Target, a fructose-2,6-bisphosphatase from Gammaproteobacteria: MTRKIFVVRHGQTQFNAERKLQGHCNSPLTSTGKAQALAVGTHLKSHLNGRPYRVYASSLGRAVQTAHIICDEIGFEKAHLHQDDRLKEFSLGEWEEKPLFDLLEEDPQLLDSRDWYLKAPNAERYQDVKARLKEWLAEVPEQEDIVVVSHGLTGIVLRGLLLGLNYDKVWEQDLPQDAFFVIQNGEMERVNCYQDKSLI

Starting nanobody: QVQLVETGGGLVQPGGSLRLSCAASGFTFSTFAMGWARQVPGKGLEWVSRIDPSGNTKYQDSVKGRFTISRDNAKSTVYLQMNSLKPEDTAVYYCAKIVEFGGPDYPLWGQGTQVTVSS

Computed backbone of the complex, before any changes:
Amino acid sequence: MTRKIFVVRHGQTQFNAERKLQGHCNSPLTSTGKAQALAVGTHLKSHLNGRPYRVYASSLGRAVQTAHIICDEIGFEKAHLHQDDRLKEFSLGEWEEKPLFDLLEEDPQLLDSRDWYLKAPNAERYQDVKARLKEWLAEVPEQEDIVVVSHGLTGIVLRGLLLGLNYDKVWEQDLPQDAFFVIQNGEMERVNCYQDKSLI
Amino acid sequence: QVQLVETGGGLVQPGGSLRLSCAASGFTFSTFAMGWARQVPGKGLEWVSRIDPSGNTKYQDSVKGRFTISRDNAKSTVYLQMNSLKPEDTAVYYCAKIVEFGGPDYPLWGQGTQVTVSS
Repeated sequence: MTRKIFVVRHGQTQFNAERKLQGHCNSPLTSTGKAQALAVGTHLKSHLNGRPYRVYASSLGRAVQTAHIICDEIGFEKAHLHQDDRLKEFSLGEWEEKPLFDLLEEDPQLLDSRDWYLKAPNAERYQDVKARLKEWLAEVPEQEDIVVVSHGLTGIVLRGLLLGLNYDKVWEQDLPQDAFFVIQNGEMERVNCYQDKSLI
Repeated sequence: QVQLVETGGGLVQPGGSLRLSCAASGFTFSTFAMGWARQVPGKGLEWVSRIDPSGNTKYQDSVKGRFTISRDNAKSTVYLQMNSLKPEDTAVYYCAKIVEFGGPDYPLWGQGTQVTVSS
């Protein structure tokens, strides 16, 4: 029986709502972010039914906060939650905490490509994040399902590794905070969890 | 240069249908979410629909079941099929390129196309 890997992005944060870049800088979940995390936990409960599993989270506070809400909802003992620095978001170096608007004033064409985040001075490189995720994957048990709570950019790299996607295909992926992904046998399913119809 | 060109607007009676098209250029279309917003007379701009790169969709409650957003990545085009139109759907409709930012999206807009629903 092949394990399932549940890839979860943390809920909306204050910096997300303010359109500020985060990277390794943390901000707390908004009320919407907490509702998203709760909805994810509710839907995970039915998908984890009766199978042994582990829960991993990025060590960044927003991911830990999301994972705690999920653990409470699915009945997983928080003392068994594994926090791991290798699951952190890309460092965005000098762009951390900057409003996107300020970056666009300096470079109006910044958003013409999807990987624009990687232009940040002193940001982590794609290959370095890919490498630390490979190291993490090699250490997790293969006989148990895995719930991993991480971030938007790190999440698409992780899903890319699990699906065998090349660089260009990695950037064609969705970045939802109101859904999670189930990966098994090199196939991916998106599970929509939160029903807020706002596009904000 | 990013360009978004909307077509397909016009005058239609209540209960009628229209299909809007948005031809996009100047960016890697397949990697971006796209959307439609509208400016209703006497109100501000409001989101109508969004489609992710994967094809996953979201709709404003007032249009759910009547409007369908779709995309053709090969043609760099996004569509809005509008059925069962009501007078309150009267607006200028804008195509938008959406940059995912983990919260409120940062859209870039087209010039718009007028939809008028009137008997």

The site on the target combined a hydrophobic patch (L100, L104, L111, W116), a polar loop (D112 to R114), an acidic stretch (E172, D174, D178) near R190, and the region around R19. All binding effects and structures described here came from computational prediction, not from experiments. Residues are numbered sequentially along each chain, without an antibody scheme. Each candidate was built on the template, the best design up to that point.

## Candidate 1

S30->K/D105->S replaced a CDR1 serine that hydrogen-bonded to target E172 and a CDR3 aspartate whose backbone bonded to target R19. Computed binding went down sharply, and no reliable pose emerged. Lysine might seem to suit E172, but it may have been too long to replace a short hydrogen bond.

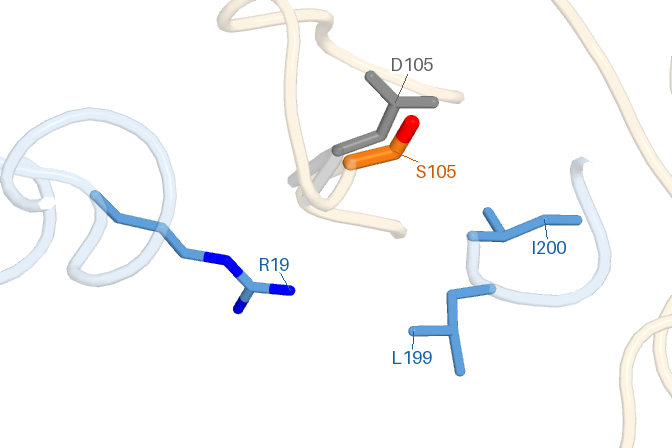
D105->S near target R19, L199 and I200, with the old side chain gray, the new one orange and target residues blue. Each close-up shows one of several predicted models, with close polar atoms joined by dashes; the discussion ignores those that don't recur across predictions.

## Candidate 2

In S30->N/F32->A/K97->Q, the original residues bonded to target E172, lay against target D112 to R114, and bonded to the backbone of target L111, respectively. The predicted loss was large. The binder could not be placed reliably, perhaps because several neighboring supports were disturbed together.

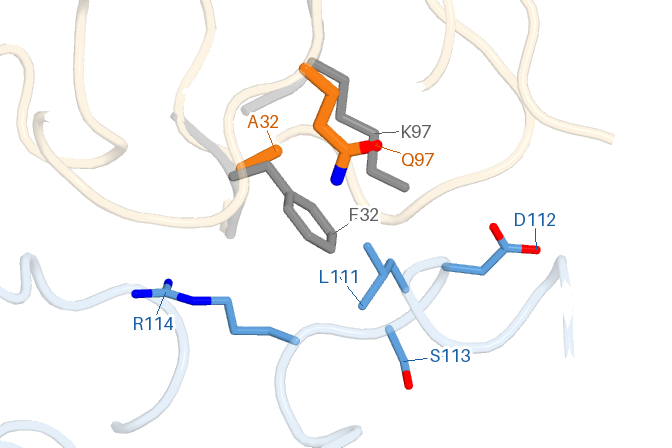
F32->A/K97->Q overlaid on the template's pose, beside target L111 to R114.

## Candidate 3

P104->S/P107->W removed two CDR3 prolines. The first touched target A17 and bonded through its backbone to R19, which the second only grazed. This candidate came out far behind in the prediction, without a dependable pose. Proline restricts the backbone, so the loop may have loosened.

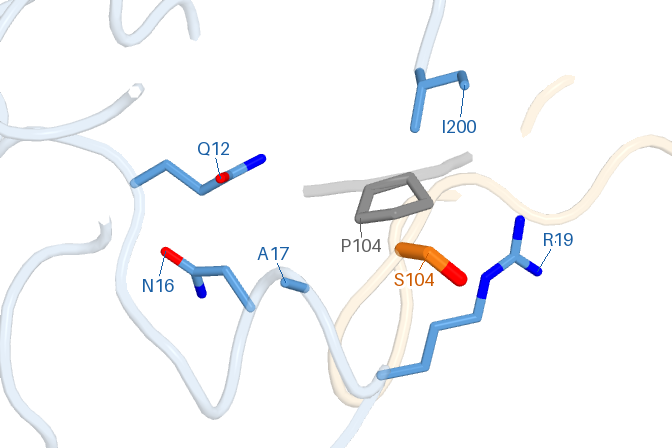
P104->S overlaid on the template's pose, near target A17 and R19.

## Candidate 4

T31->S/P53->H altered a threonine touching target R114, W171 and E172, and a proline at the edge of target R114, E172 and D174. The pair was predicted to impair binding severely. No trustworthy complex was obtained, though a bulkier histidine could have crowded or reshaped CDR2.

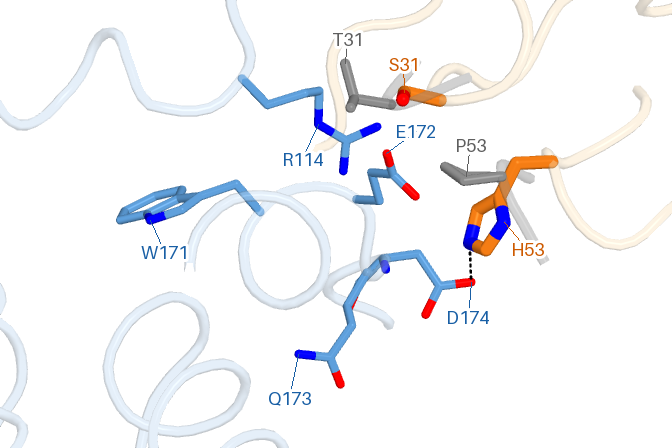
T31->S/P53->H beside target R114 and W171 to D174.

## Candidate 5

T31->S/K58->R paired the same CDR1 substitution with one at the lysine salt-bridged to target D178. Computed binding went up, and this became the template.

Binder S31 kept its packing and backbone bond with target R114 but no longer rested on W171 or E172, while binder R58 preserved the bridge. Elsewhere, binder I98 met target I200, and binder G102 lost its bond to target Q177. Arginine's broad charged group may suit D178, although neither substitution was tested alone. In hindsight, P53->H was the likelier problem in candidate 4.

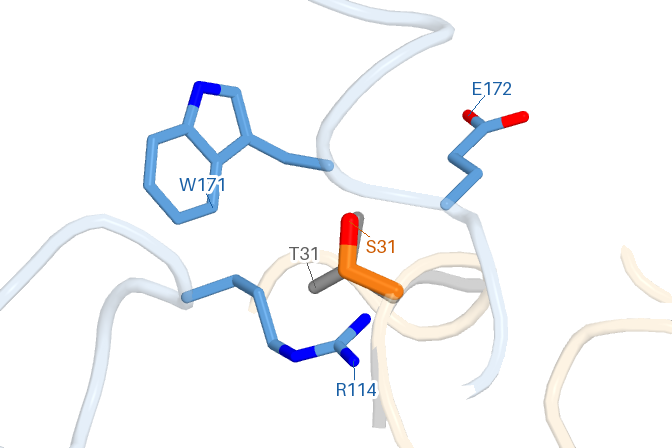
T31->S beside target R114, W171 and E172.

## Candidate 6

R58->Y/E100->M/Y106->V changed the salt-bridge partners of target D178 and R114, along with a tyrosine lying on target R19, L100, L104 and L111. A large predicted loss followed, with the pose unresolved. Neutral side chains cannot form those bridges, and valine probably covered less of the hydrophobic patch.

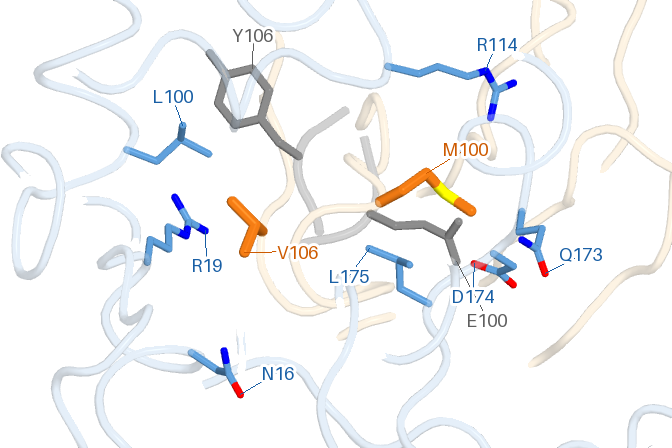
E100->M/Y106->V near target R19, L100, R114 and L175.

## Candidate 7

Before G26->R/P53->N/N56->Q, the glycine skimmed target D112, the proline rested on target E172, and the asparagine touched target R190 and bonded to N192. The prediction put this candidate far behind and offered no credible pose. Replacing both glycine and proline may have altered the loop shapes.

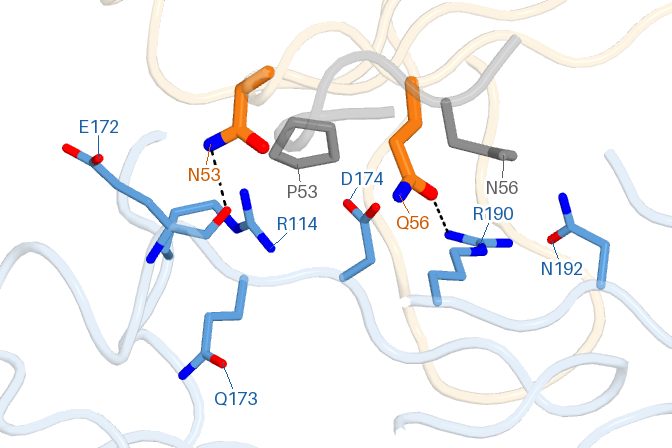
P53->N/N56->Q near target E172, R190 and N192.

## Candidate 8

D52->E/N56->F replaced an aspartate that sat against target D174 and salt-bridged to R190, plus the asparagine bonded to target N192. The result was a predicted gain, and both substitutions were carried forward.

Binder E52 lost the bridge and stayed near the like charge of target D174. Binder F56 lay against target R190 and N192, and binder D105 gained a backbone bond with target I200. Aromatic rings pack well against arginine, which may have outweighed the lost polar contacts.

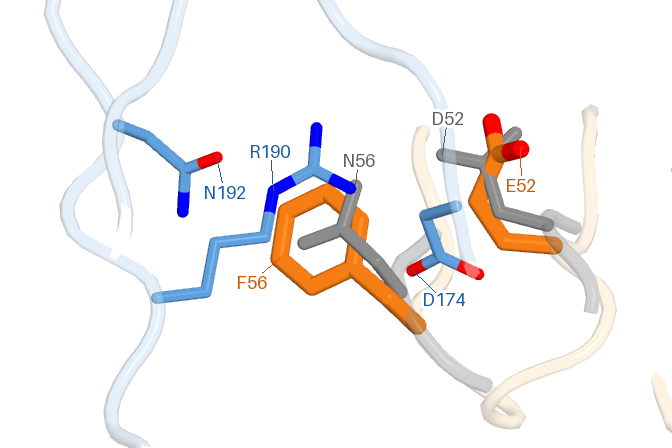
D52->E/N56->F beside target D174, R190 and N192.

## Candidate 9

R58->M/E100->Q neutralized the residues bridging to target D178 and R114. Computed binding fell steeply. Binder M58 merely brushed target Q195, and binder Q100 only grazed target Y117 and L175. Both bridges disappeared, as did contacts with target L199. Similar size apparently could not make up for the missing charge at one or both positions.

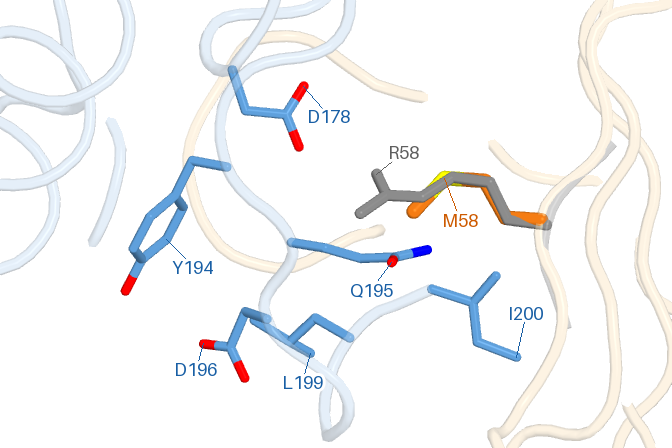
R58->M near target D178, Q195 and L199.

## Candidate 10

E52->K/F56->E reversed the charge beside target D174 and put an acid in place of the ring on target R190 and N192. It was predicted to impair binding greatly, and the pose was uncertain. Both new charges looked complementary, but exposed ion pairs may not have repaid the loss of aromatic packing.

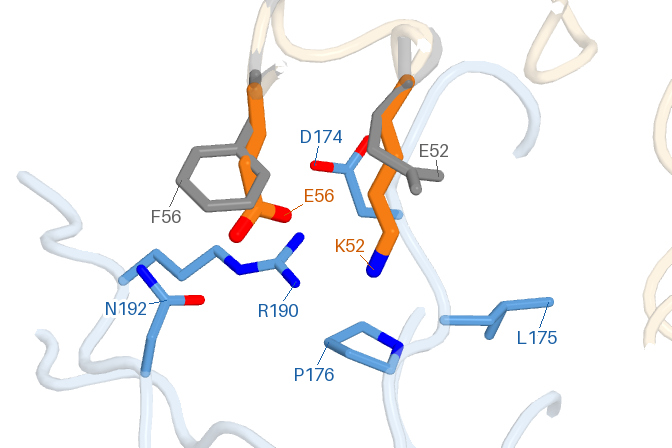
E52->K/F56->E overlaid on the template's pose, near target D174, R190 and N192.

## Candidate 11

S54->K/Y59->I/Y106->E involved a serine hydrogen-bonded to target D174, a tyrosine just reaching target L199, and the tyrosine on the target's leucine patch. The candidate finished far behind in the prediction, with no settled placement. A carboxylate among leucines was probably costly, and lysine may not have reproduced serine's close bonding.

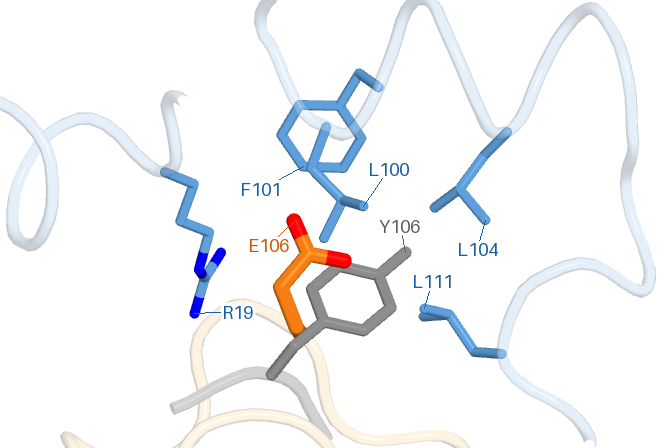
Y106->E overlaid on the template's pose, near target L100, L104 and L111.

## Candidate 12

F32->L/Y106->G exchanged the rings lying on the target's D112 to R114 loop and its leucine patch. The predicted loss was again large, leaving no reliable contacts to inspect. Leucine lacks a flat face and glycine has no side chain, so packing plausibly suffered.

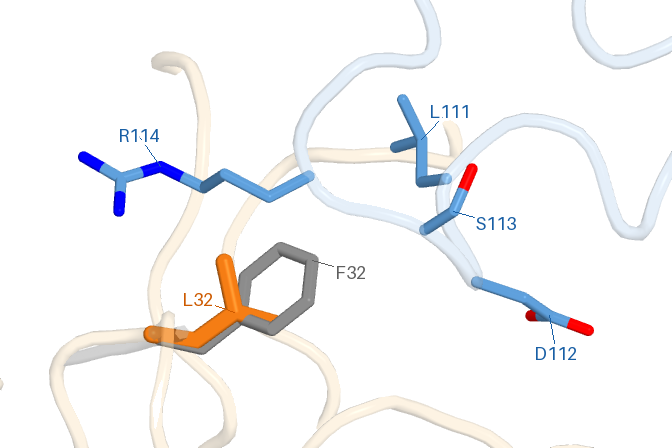
F32->L overlaid on the template's pose, beside target L111 to R114.

## Candidate 13

In F27->E/R50->L/I98->E, the old residues touched target D112, bonded to the backbone of target L199, and leaned on target I200, respectively. Computed binding dropped heavily. Although no pose was dependable, one new glutamate may have been repelled by D112 and the other poorly matched to nonpolar I200.

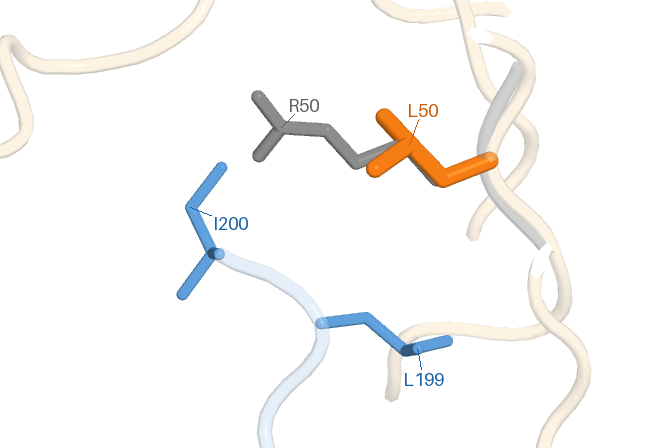
R50->L overlaid on the template's pose, near target L199 and I200.

## Candidate 14

E100->D/F101->L/P107->V fell entirely within CDR3. The glutamate had bridged to target R114, the phenylalanine had touched target R19 to L21, L100 and W116, and the proline had met target I200. This candidate came out ahead in the prediction and became the template.

Binder L101 kept the packing on target L100 and W116 and a backbone bond to N16. Binder D100 only grazed target L175, and binder V107 had no consistent partner. Binder T28 gained a backbone bond with target D112, while contacts with target L199 were lost. These contacts do not readily explain the gain, since the T28 bond also appeared in candidate 9.

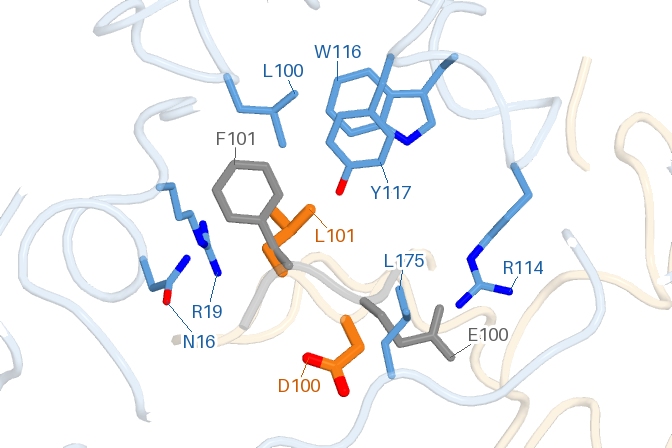
E100->D/F101->L near target N16, L100, R114 and W116.

## Candidate 15

G26->Y/S54->N/G103->L changed the serine bonded to target D174 and two glycines, one skimming target D112 and the other target Q12, N16 and A17. Computed binding went far down. Binder N54 lost hold of D174, and binder Y26 remained peripheral. Binder L103 made a backbone bond to target Q12, but binder L101 and P104 lost theirs to target N16 and R19. The larger side chains probably disturbed both CDR2 and CDR3.

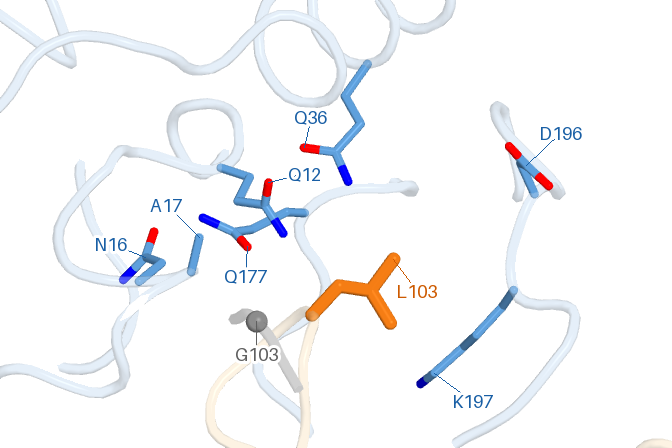
G103->L near target Q12, N16 and A17.

## Candidate 16

F32->S/P53->E/R58->Q replaced the ring on target D112 to R114, the proline on target E172, and the arginine paired with target D178. A large predicted loss resulted, without a convincing pose. Reduced packing, repulsion between acids and a missing salt bridge could each have contributed.

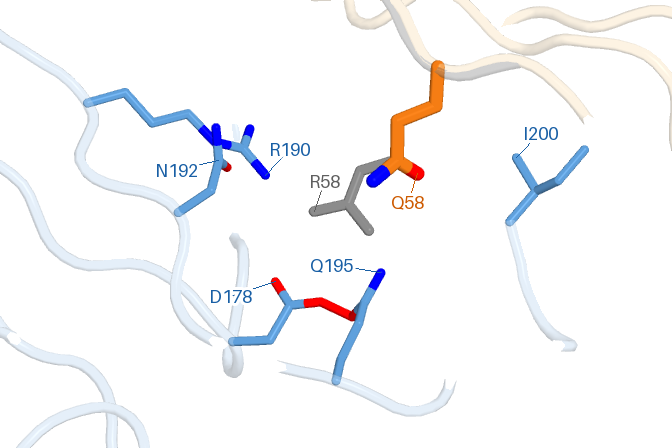
R58->Q overlaid on the template's pose, near target D178, R190 and I200.

## What the predictions favored

Candidate 14 was the best overall, carrying T31->S/D52->E/N56->F/K58->R/E100->D/F101->L/P107->V, and came out far ahead of the start in the prediction.

Its sequence: QVQLVETGGGLVQPGGSLRLSCAASGFTFSSFAMGWARQVPGKGLEWVSRIEPSGFTRYQDSVKGRFTISRDNAKSTVYLQMNSLKPEDTAVYYCAKIVDLGGPDYVLWGQGTQVTVSS

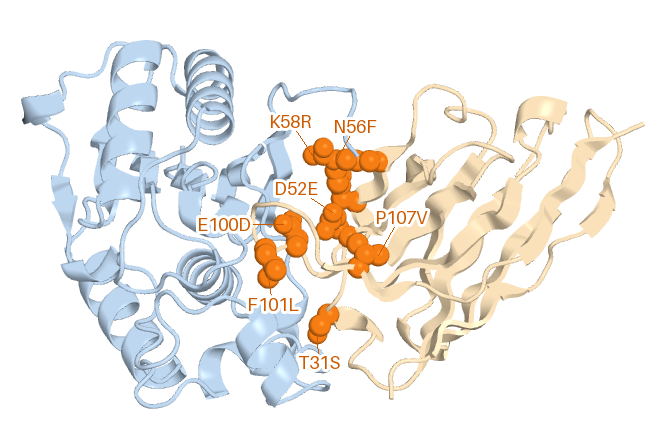
The final complex, with the target pale blue, the binder pale orange and side chains differing from the start as orange spheres.

Because substitutions always came in groups, preferences at single positions remain inferences. The predictions favored aromatic binder residues at 32, against the target's D112 to R114 loop, at 56, against target R190, and at 106, on target F101, L104 and L111. Leucine sufficed at binder position 101, facing target L100 and W116. Along the target's acidic stretch, they favored serines at binder positions 30 and 54 for short hydrogen bonds, proline at 53, and a positive residue at 58 opposite target D178. A salt bridge from binder position 100 appeared dispensable.

The predictions disfavored combinations that removed those three rings, enlarged the two serines, neutralized position 58, placed acids against hydrophobic surfaces, or replaced binder G103 or P104 where the CDR3 backbone met the target.